# Reading nanobody substitutions against a MecI family regulator

The nanobody covers a surface running from the end of one helix, across strands and loops, to a second helix, with charged side chains scattered among hydrophobic ones. The target is a MecI family transcriptional regulator from an Actinomycetota bacterium, possibly just one domain of it.

Target sequence: MAREPVLESAVMATLWDTSVWMTPGDMQPRLPGDLALTTVGTVMSRLWRKGLLIRQKRGRAYEYRPAESREEYTAQRMSEILTAAREPSVALHRFIELLPHRDRRNLRRALEREDS

Starting nanobody: EVQLVESGGGLVQPGGSLRLSCTTSTSILSLKALGWYRQAPGKQRELVASIGRFGYISYADSMKGRFTISRDNARNTVFLEMNNLTTEDTAVYYCNALKLVSSDGIGEYWGQGTQVTVSS

Predicted structure:
């Protein structure tokens, strides 16, 4: 049985890539391996409980879409990592030093827009 | 606890328009998603539209092009603009919010609903 985080990541990537509402039945053939329909349904329900999906009824099953974009999800994960650091200000400074020059320039421009 | 108050429902003729509003008791930015569902008599509650914390929007396939969701973060308000209404749009419209209450626990909150009736 695939590890839960790997399967969750695959489901999220599929939903972002296809941009359509999907039931567990729609999702099942898109996932690697020979997963039971109930396994796929459990994973999608868990993602909904984590706040990563929205859902509605389609017949007797739920269909799902992401609650946020891939970039918004990535930003949320980055924020969680930073906040969990012993000294977030130091971690942020080191992160900025690791950025390519283009990304630093883009960050500076973004901060200037928020200041206006 | 998130409290949601809908307004803007009413009676409208076919082809008409309505604007629904929903005010939340908390900052919109503290919620994972806000949206609108509807329930016609004898039918399941169905999604109309959802908007995420940073503006990611989803519509039910059947609603695309006629309804527009938007929000005003400063007023903690989400809107639904409904255009070219038909009798099939007659339903109670509910505001819905999703909020994380723990790392693996989503809280789902509902307003009391506002009636929309499309009738000649």
């Amino acid at each position: 049985m695939a590890r839960e985080p790997v399967l969750e990541s695959a489901v999220m990537a599929t939903l972002w890539d296809t941009s359509v509402w999907m039931t567990p039945g729609d999702m099942q053939p898109r996932l690697p391996g020979d997963l039971a329909l109930t396994t796929v349904g459990t994973v999608m329900s868990r993602l909904w409980r984590k706040g990563l999906l929205i859902r509605q009824k389609r017949g007797r099953a739920y269909e799902y879409r992401p609650a946020e974009s891939r970039e918004e999800y990535t930003a949320q994960r980055m924020s969680e990592i930073l906040t969990a650091a012993r000294e977030p200000s130091v971690a942020l400074h080191r992160f900025i030093e690791l950025l390519p020059h283009r990304d630093r320039r883009n960050l500076r421009r973004a901060l200037e827009r928020e200041d206006s | 606890e998130v409290q949601l108050v809908e307004s803007g429902g009413g009676l409208v003729q076919p082809g008409g328009s309505l604007r629904l509003s929903c005010t939340t008791s908390t900052s919109i930015l503290s919620l994972k998603a806000l949206g609108w569902y509807r329930q016609a008599p004898g039918k399941q509650r169905e999604l109309v539209a959802s908007i995420g914390r940073f503006g990611y929007i989803s519509y039910a396939d059947s609603m695309k092009g006629r309804f527009t969701i938007s929000r005003d973060n400063a007023r903690n308000t989400v809107f639904l603009e409904m255009n070219n209404l038909t009798t099939e749009d007659t339903a109670v419209y509910y505001c819905n919010a999703l909020k994380l209450v723990s790392s693996d626990g989503i809280g789902e909150y509902w307003g009391q609903g506002t009636q929309v009736t499309v009738s000649s």

All structures and binding effects here are model predictions, not experimental findings. Each mutant is built from and compared with the working design, the best one so far. Numbering is sequential along each chain, rather than by an antibody scheme.

## 1. Substitutions at 32, 52, 58 and 98

Changing lysine 32 to arginine (CDR1), glycine 52 to alanine and serine 58 to phenylalanine (CDR2), and leucine 98 to arginine (CDR3) reduces predicted binding. Both arginines hydrogen-bond to the target's backbone, and Phe58 packs against target Trp21, Ile54 and Arg65. However, the hydrogen bonds to target Arg65 and Gln76 disappear, which may outweigh those gains.

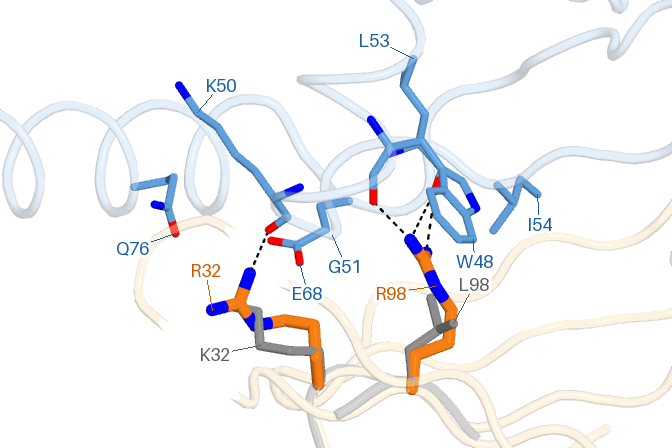
Lysine 32 and leucine 98 to arginine near target Trp48, Lys50 and Glu68, with old side chains gray, new ones orange and the target blue. Each close-up shows one of several predicted models, with close polar atoms joined by dashes; only those that persist from model to model count as bonds in the text.

## 2. Substitutions at 52, 59 and 106

With glycine 52 to tryptophan, tyrosine 59 to leucine (CDR2) and isoleucine 106 to glutamine (CDR3), the mutant scores far below the working design. No reliable pose emerges. Tryptophan may crowd the space beside target Ala67, while polar glutamine may not reproduce isoleucine's packing against target Trp48 and Arg49.

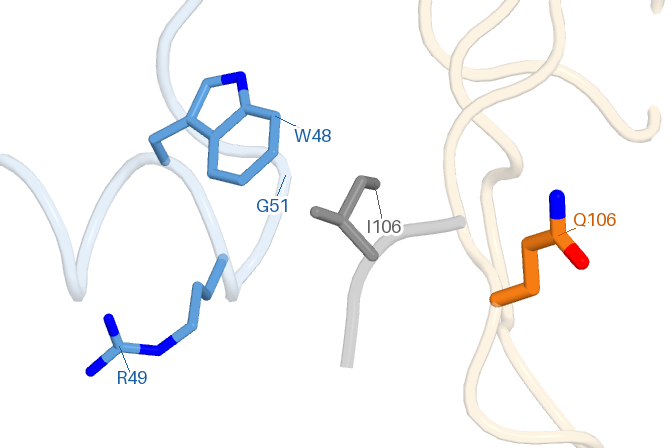
Isoleucine 106 to glutamine, overlaid on the earlier pose beside target Trp48 and Arg49.

## 3. Substitutions at 32 and 106

Lysine 32 to arginine and isoleucine 106 to glycine improve predicted binding, and this becomes the working design. Arg32 keeps the salt bridge to target Glu68 and also packs against it. Gly106 gives up isoleucine's packing and backbone hydrogen bond. The nanobody shifts, bringing its Ser50 against target Ile54 and its Leu98 against target Gly51, so losing a side chain may allow a better overall fit.

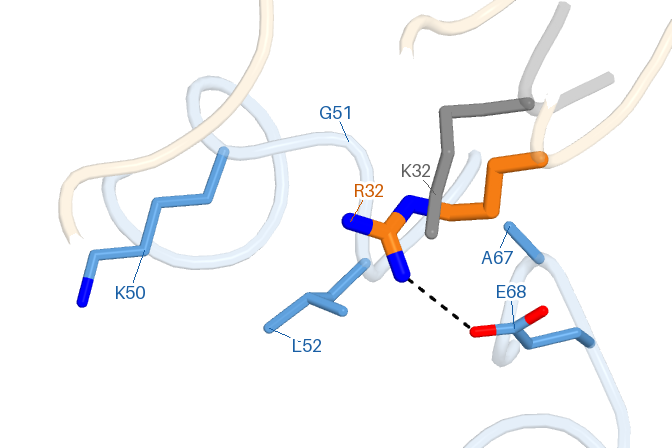
Lysine 32 to arginine near target Lys50, Gly51 and Glu68.

## 4. Substitutions at 52, 56 and 59

Three CDR2 substitutions, glycine 52 to glutamine, tyrosine 56 to arginine and tyrosine 59 to phenylalanine, sharply reduce predicted binding. The model cannot place this mutant with confidence. In the working design, Tyr56 lies along target Pro66 to Ser69 and hydrogen-bonds to target Arg65, a role that a flexible cation may fill poorly.

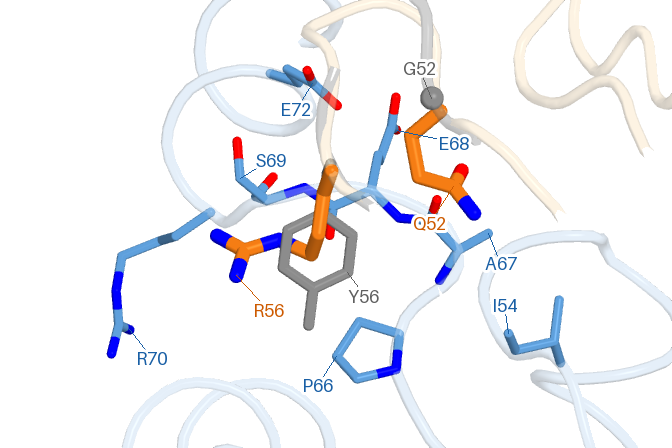
Tyrosine 56 to arginine and glycine 52 to glutamine, overlaid on the earlier pose near target Pro66 to Ser69.

## 5. Substitutions at 33 and 55

Alanine 33 to leucine (CDR1) and glycine 55 to lysine (CDR2) put the mutant far below the working design. Leu33 packs against target Ala67, but Lys55 only grazes target Glu72. The nanobody's Ser50 and Tyr56 lose their packing with target Ile54 and Pro66, respectively. These small changes hardly explain so large a drop.

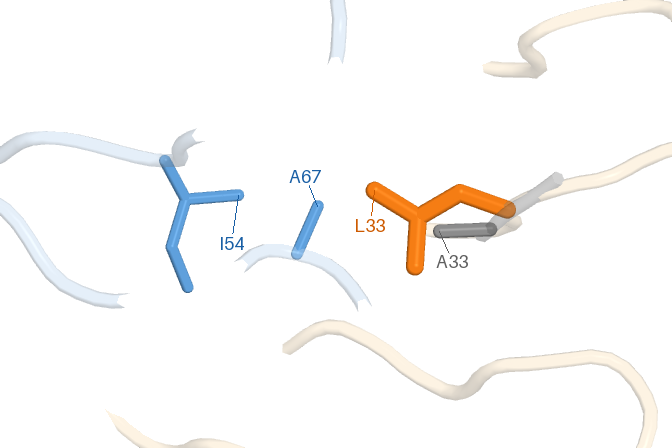
Alanine 33 to leucine beside target Ile54 and Ala67.

## 6. Substitutions at 59, 102 and 106

Predicted binding falls steeply when tyrosine 59 to serine joins two CDR3 substitutions, serine 102 to lysine and glycine 106 to lysine. Lys102 hydrogen-bonds to the backbone of target Arg49, whereas Lys106 finds no lasting partner. Extra positive charge near target Arg49 and Lys50 is a plausible cost.

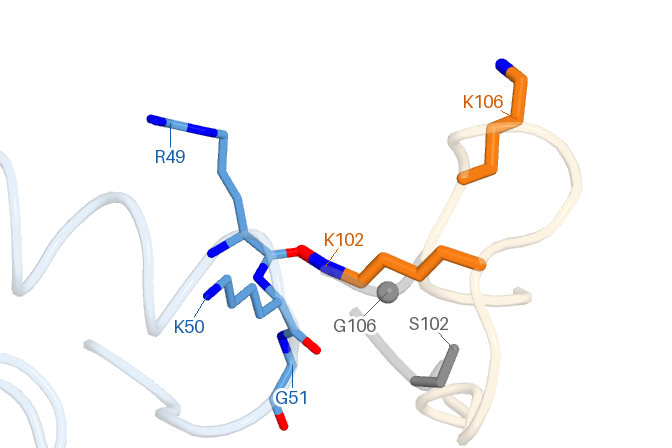
Serine 102 and glycine 106 to lysine near target Arg49, Lys50 and Gly51.

## 7. Substitutions at 50, 56, 101 and 102

This mutant combines serine 50 to glycine and tyrosine 56 to arginine in CDR2 with valine 101 to isoleucine and serine 102 to threonine in CDR3, and it scores far below the working design. Its pose is uncertain. The CDR3 positions had little contact to lose, so suspicion falls on removing the side chains that rested on target Ile54 and Pro66 to Ser69.

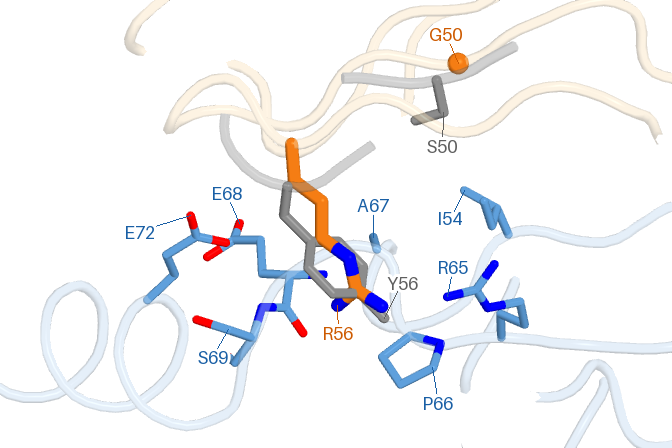
Tyrosine 56 to arginine and serine 50 to glycine near target Ile54 and Arg65 to Ser69.

## 8. Substitutions at 53, 57, 102 and 105

Predicted binding is essentially unchanged by arginine 53 to phenylalanine and isoleucine 57 to phenylalanine (CDR2), with serine 102 to threonine and glycine 105 to serine (CDR3). The nanobody shifts and loses the salt bridges from positions 32 and 53 to target Glu68, though the Phe53 backbone hydrogen-bonds there. Framework residues Tyr37 and Gln44 gain hydrogen bonds to the backbone of target Arg55 and Gly59, perhaps compensating. The working design stays.

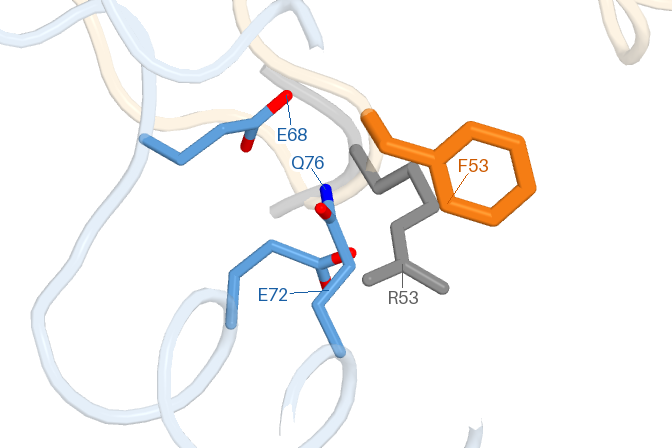
Arginine 53 to phenylalanine near target Glu68, Glu72 and Gln76.

## 9. Substitutions at 56 and 58

Pairing tyrosine 56 to arginine with serine 58 to glycine greatly reduces predicted binding. Again there is no trustworthy pose. Ser58 made only glancing contacts, and every mutant with Arg56 has ended this way. That implicates the arginine, possibly through repulsion from target Arg65, although it is never tested alone.

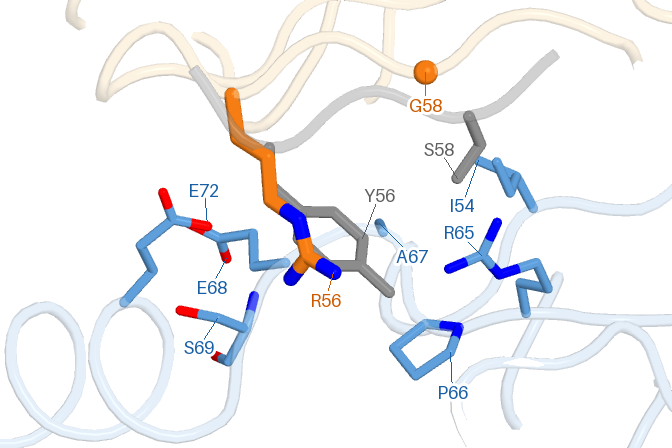
Tyrosine 56 to arginine and serine 58 to glycine near target Arg65 to Ser69.

## 10. Substitutions at 32, 33 and 59

Arginine 32 to threonine, alanine 33 to isoleucine and tyrosine 59 to serine score below the working design. In a shifted pose, Thr32 packs against target Gly51 and Ile33 against target Ala67, while the Ser59 backbone hydrogen-bonds to target Arg65. Both salt bridges to target Glu68 go. Mutant 8 tolerates that loss, so it cannot be the whole explanation.

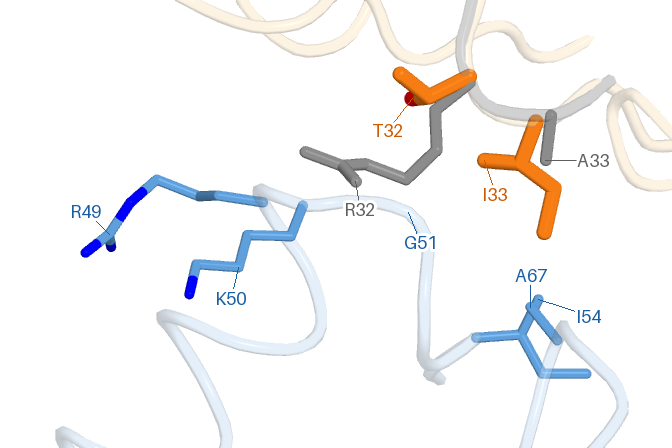
Arginine 32 to threonine and alanine 33 to isoleucine near target Gly51, Ile54 and Ala67.

## 11. Substitutions at 54, 56, 98 and 105

With phenylalanine 54 to serine and tyrosine 56 to isoleucine in CDR2, plus leucine 98 to phenylalanine and glycine 105 to aspartate in CDR3, predicted binding improves. All four are carried forward.

Ser54 trades contact with target Glu72 for a hydrogen bond to target Ser69, and Ile56 packs on target Glu68 alone. Phe98 spreads over target Lys50 as well as Gly51. Asp105 has no steady partner, though its charge may suit this basic patch. Salt bridges to target Glu68 give way to hydrogen bonds from the nanobody's backbone at 33 and 53.

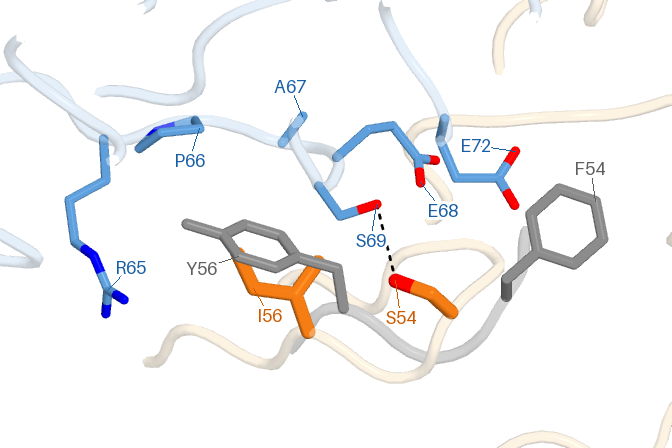
Tyrosine 56 to isoleucine and phenylalanine 54 to serine near target Glu68, Ser69 and Glu72.

## 12. Substitutions at 32, 54 and 100

Arginine 32 to asparagine, serine 54 to arginine and leucine 100 to isoleucine (CDR3) reduce predicted binding substantially. No convincing complex is found. Arg32 had reached the backbone of target Lys50 and Gly51 while packing against target Glu68 and Gln76, a span probably beyond asparagine. Arg54 may also be too large for serine's place beside target Ser69.

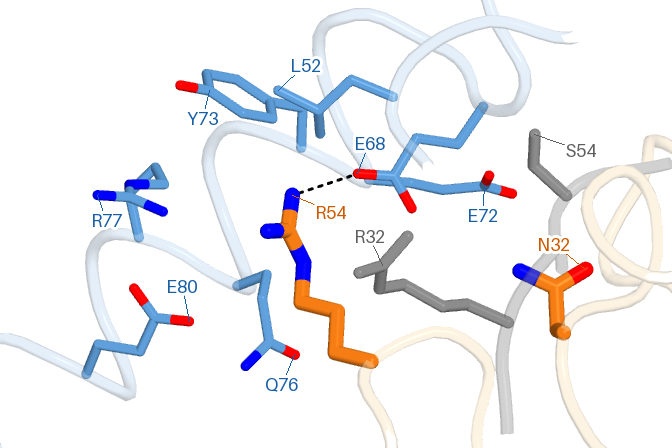
Arginine 32 to asparagine and serine 54 to arginine near target Glu68, Glu72 and Gln76.

## 13. Substitutions at 50 and 59

The mutant with serine 50 to threonine and tyrosine 59 to leucine lands far below the working design. Thr50 still packs against target Ile54, and Leu59 loses only a faint contact with target Trp21. Elsewhere, the nanobody's Arg53 regains a salt bridge to target Glu68, but the backbone hydrogen bonds to that residue vanish, as does the bond from Arg32 to target Gly51. The substitutions may act indirectly, by altering how the loops sit.

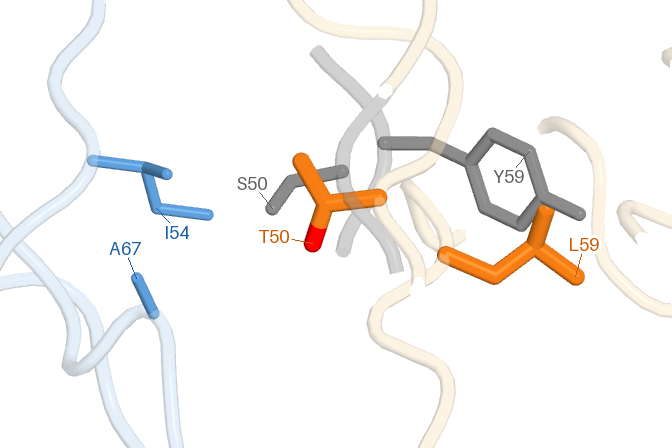
Serine 50 to threonine and tyrosine 59 to leucine, with target Ile54 and Ala67.

## 14. Substitutions at 32 and 53

Predicted binding is much reduced by arginine 32 to threonine together with arginine 53 to histidine. The model settles on no dependable pose. Arg53 had formed a salt bridge with target Glu72, so this pair removes two long, positive side chains from an acidic patch. Shorter, largely neutral replacements probably lack both the reach and the attraction.

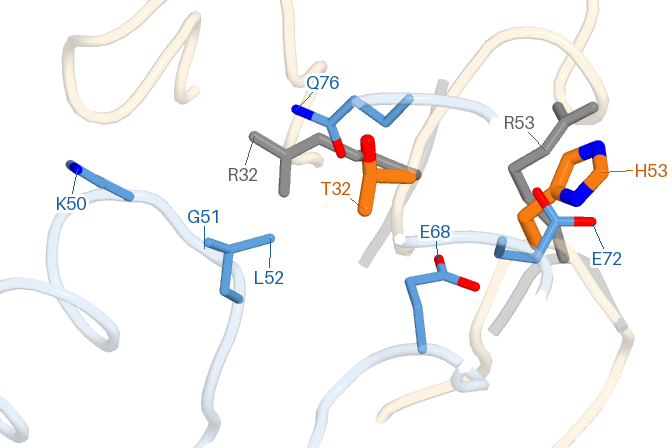
Arginine 32 to threonine and arginine 53 to histidine, overlaid on the earlier pose near target Gly51, Glu68 and Glu72.

## 15. Substitutions at 33, 52 and 56

Alanine 33 to isoleucine, glycine 52 to leucine and isoleucine 56 to tyrosine score above the working design and are kept. As the pose shifts, Ile33 takes over packing on target Ile54 from the nanobody's Ser50, and Leu52 rests against target Ala67 and Glu68. The restored Tyr56 covers target Glu68, Ser69 and Glu72 and hydrogen-bonds to the Ser69 backbone. The nanobody's Arg32 recovers its salt bridge. Ile33 also appears in lower-scoring mutant 10, so any benefit probably depends on its neighbours.

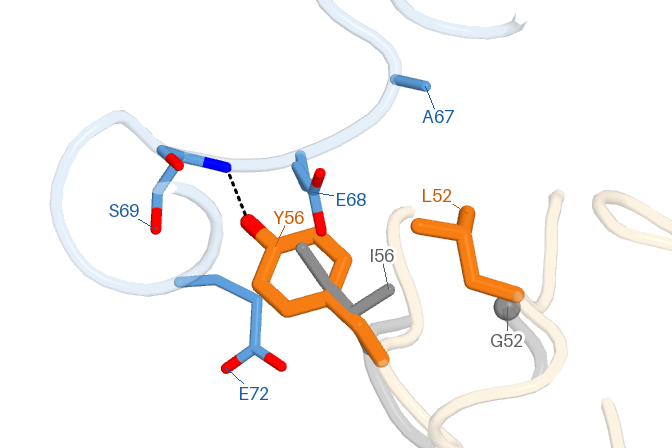
Isoleucine 56 to tyrosine and glycine 52 to leucine beside target Ala67, Glu68, Ser69 and Glu72.

## 16. Substitutions at 32, 33 and 52

Arginine 32 to lysine, isoleucine 33 to leucine and leucine 52 to tyrosine greatly reduce predicted binding. The pose becomes unreliable. Lysine keeps the charge but has fewer hydrogen-bonding options, leucine branches differently against target Ile54, and tyrosine may overfill the space by target Ala67. Their effects cannot be separated.

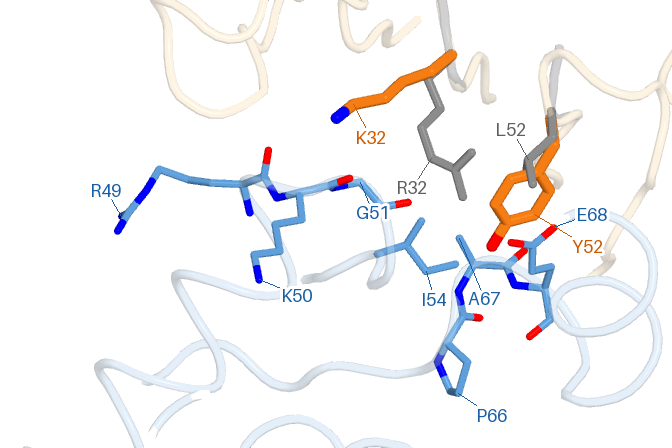
Leucine 52 to tyrosine and arginine 32 to lysine, overlaid on the earlier pose near target Gly51, Ala67 and Glu68.

## What this target wants from a binder

Mutant 15 is the best overall, with a confidently modelled interface and predicted binding far above that of the starting nanobody.

Final nanobody: EVQLVESGGGLVQPGGSLRLSCTTSTSILSLRILGWYRQAPGKQRELVASILRSGYISYADSMKGRFTISRDNARNTVFLEMNNLTTEDTAVYYCNAFKLVSSDDGGEYWGQGTQVTVSS

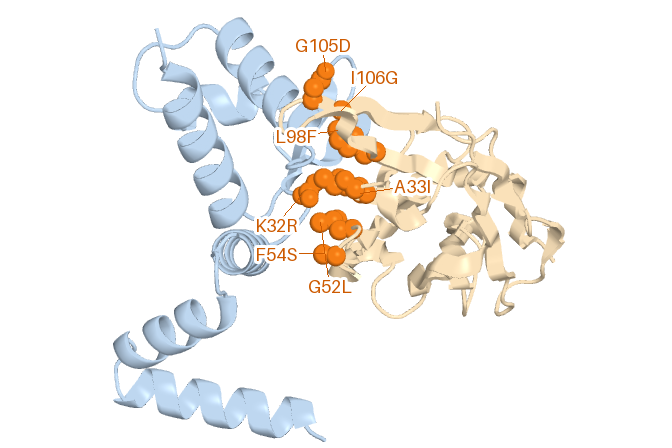
The final complex, with the target pale blue, the nanobody pale orange and side chains that differ from the start as orange spheres.

Substitutions always come in groups, so individual preferences are inferences. In CDR1 and CDR2, the predictions favor a long cation, Arg32, linking the backbone of target Gly51 with Glu68. They also favor medium-sized aliphatic groups, Ile33 on target Ile54 and Leu52 on target Ala67 and Glu68, with aromatic Tyr56 along target Glu68, Ser69 and Glu72.

In CDR3, they favor hydrophobic packing and negative charge. Phe98 covers target Trp48, Arg49 and Gly51, and Leu100 lies against target Lys50. Asp105 and Glu108 form salt bridges with target Arg49 and Arg55, respectively, while small Gly106 makes a backbone hydrogen bond with target Arg49. The unchanged framework residues Tyr37, Gln44 and Leu47 hold the target's stretch from Arg55 to Gly59 through hydrogen bonds involving backbone atoms.

The predictions argue against arginine at 56, short side chains at 32, large aromatics at 52 and added positive charge in CDR3. Every mutant that replaces Tyr59 also scores lower, so it is best retained despite its modest contacts.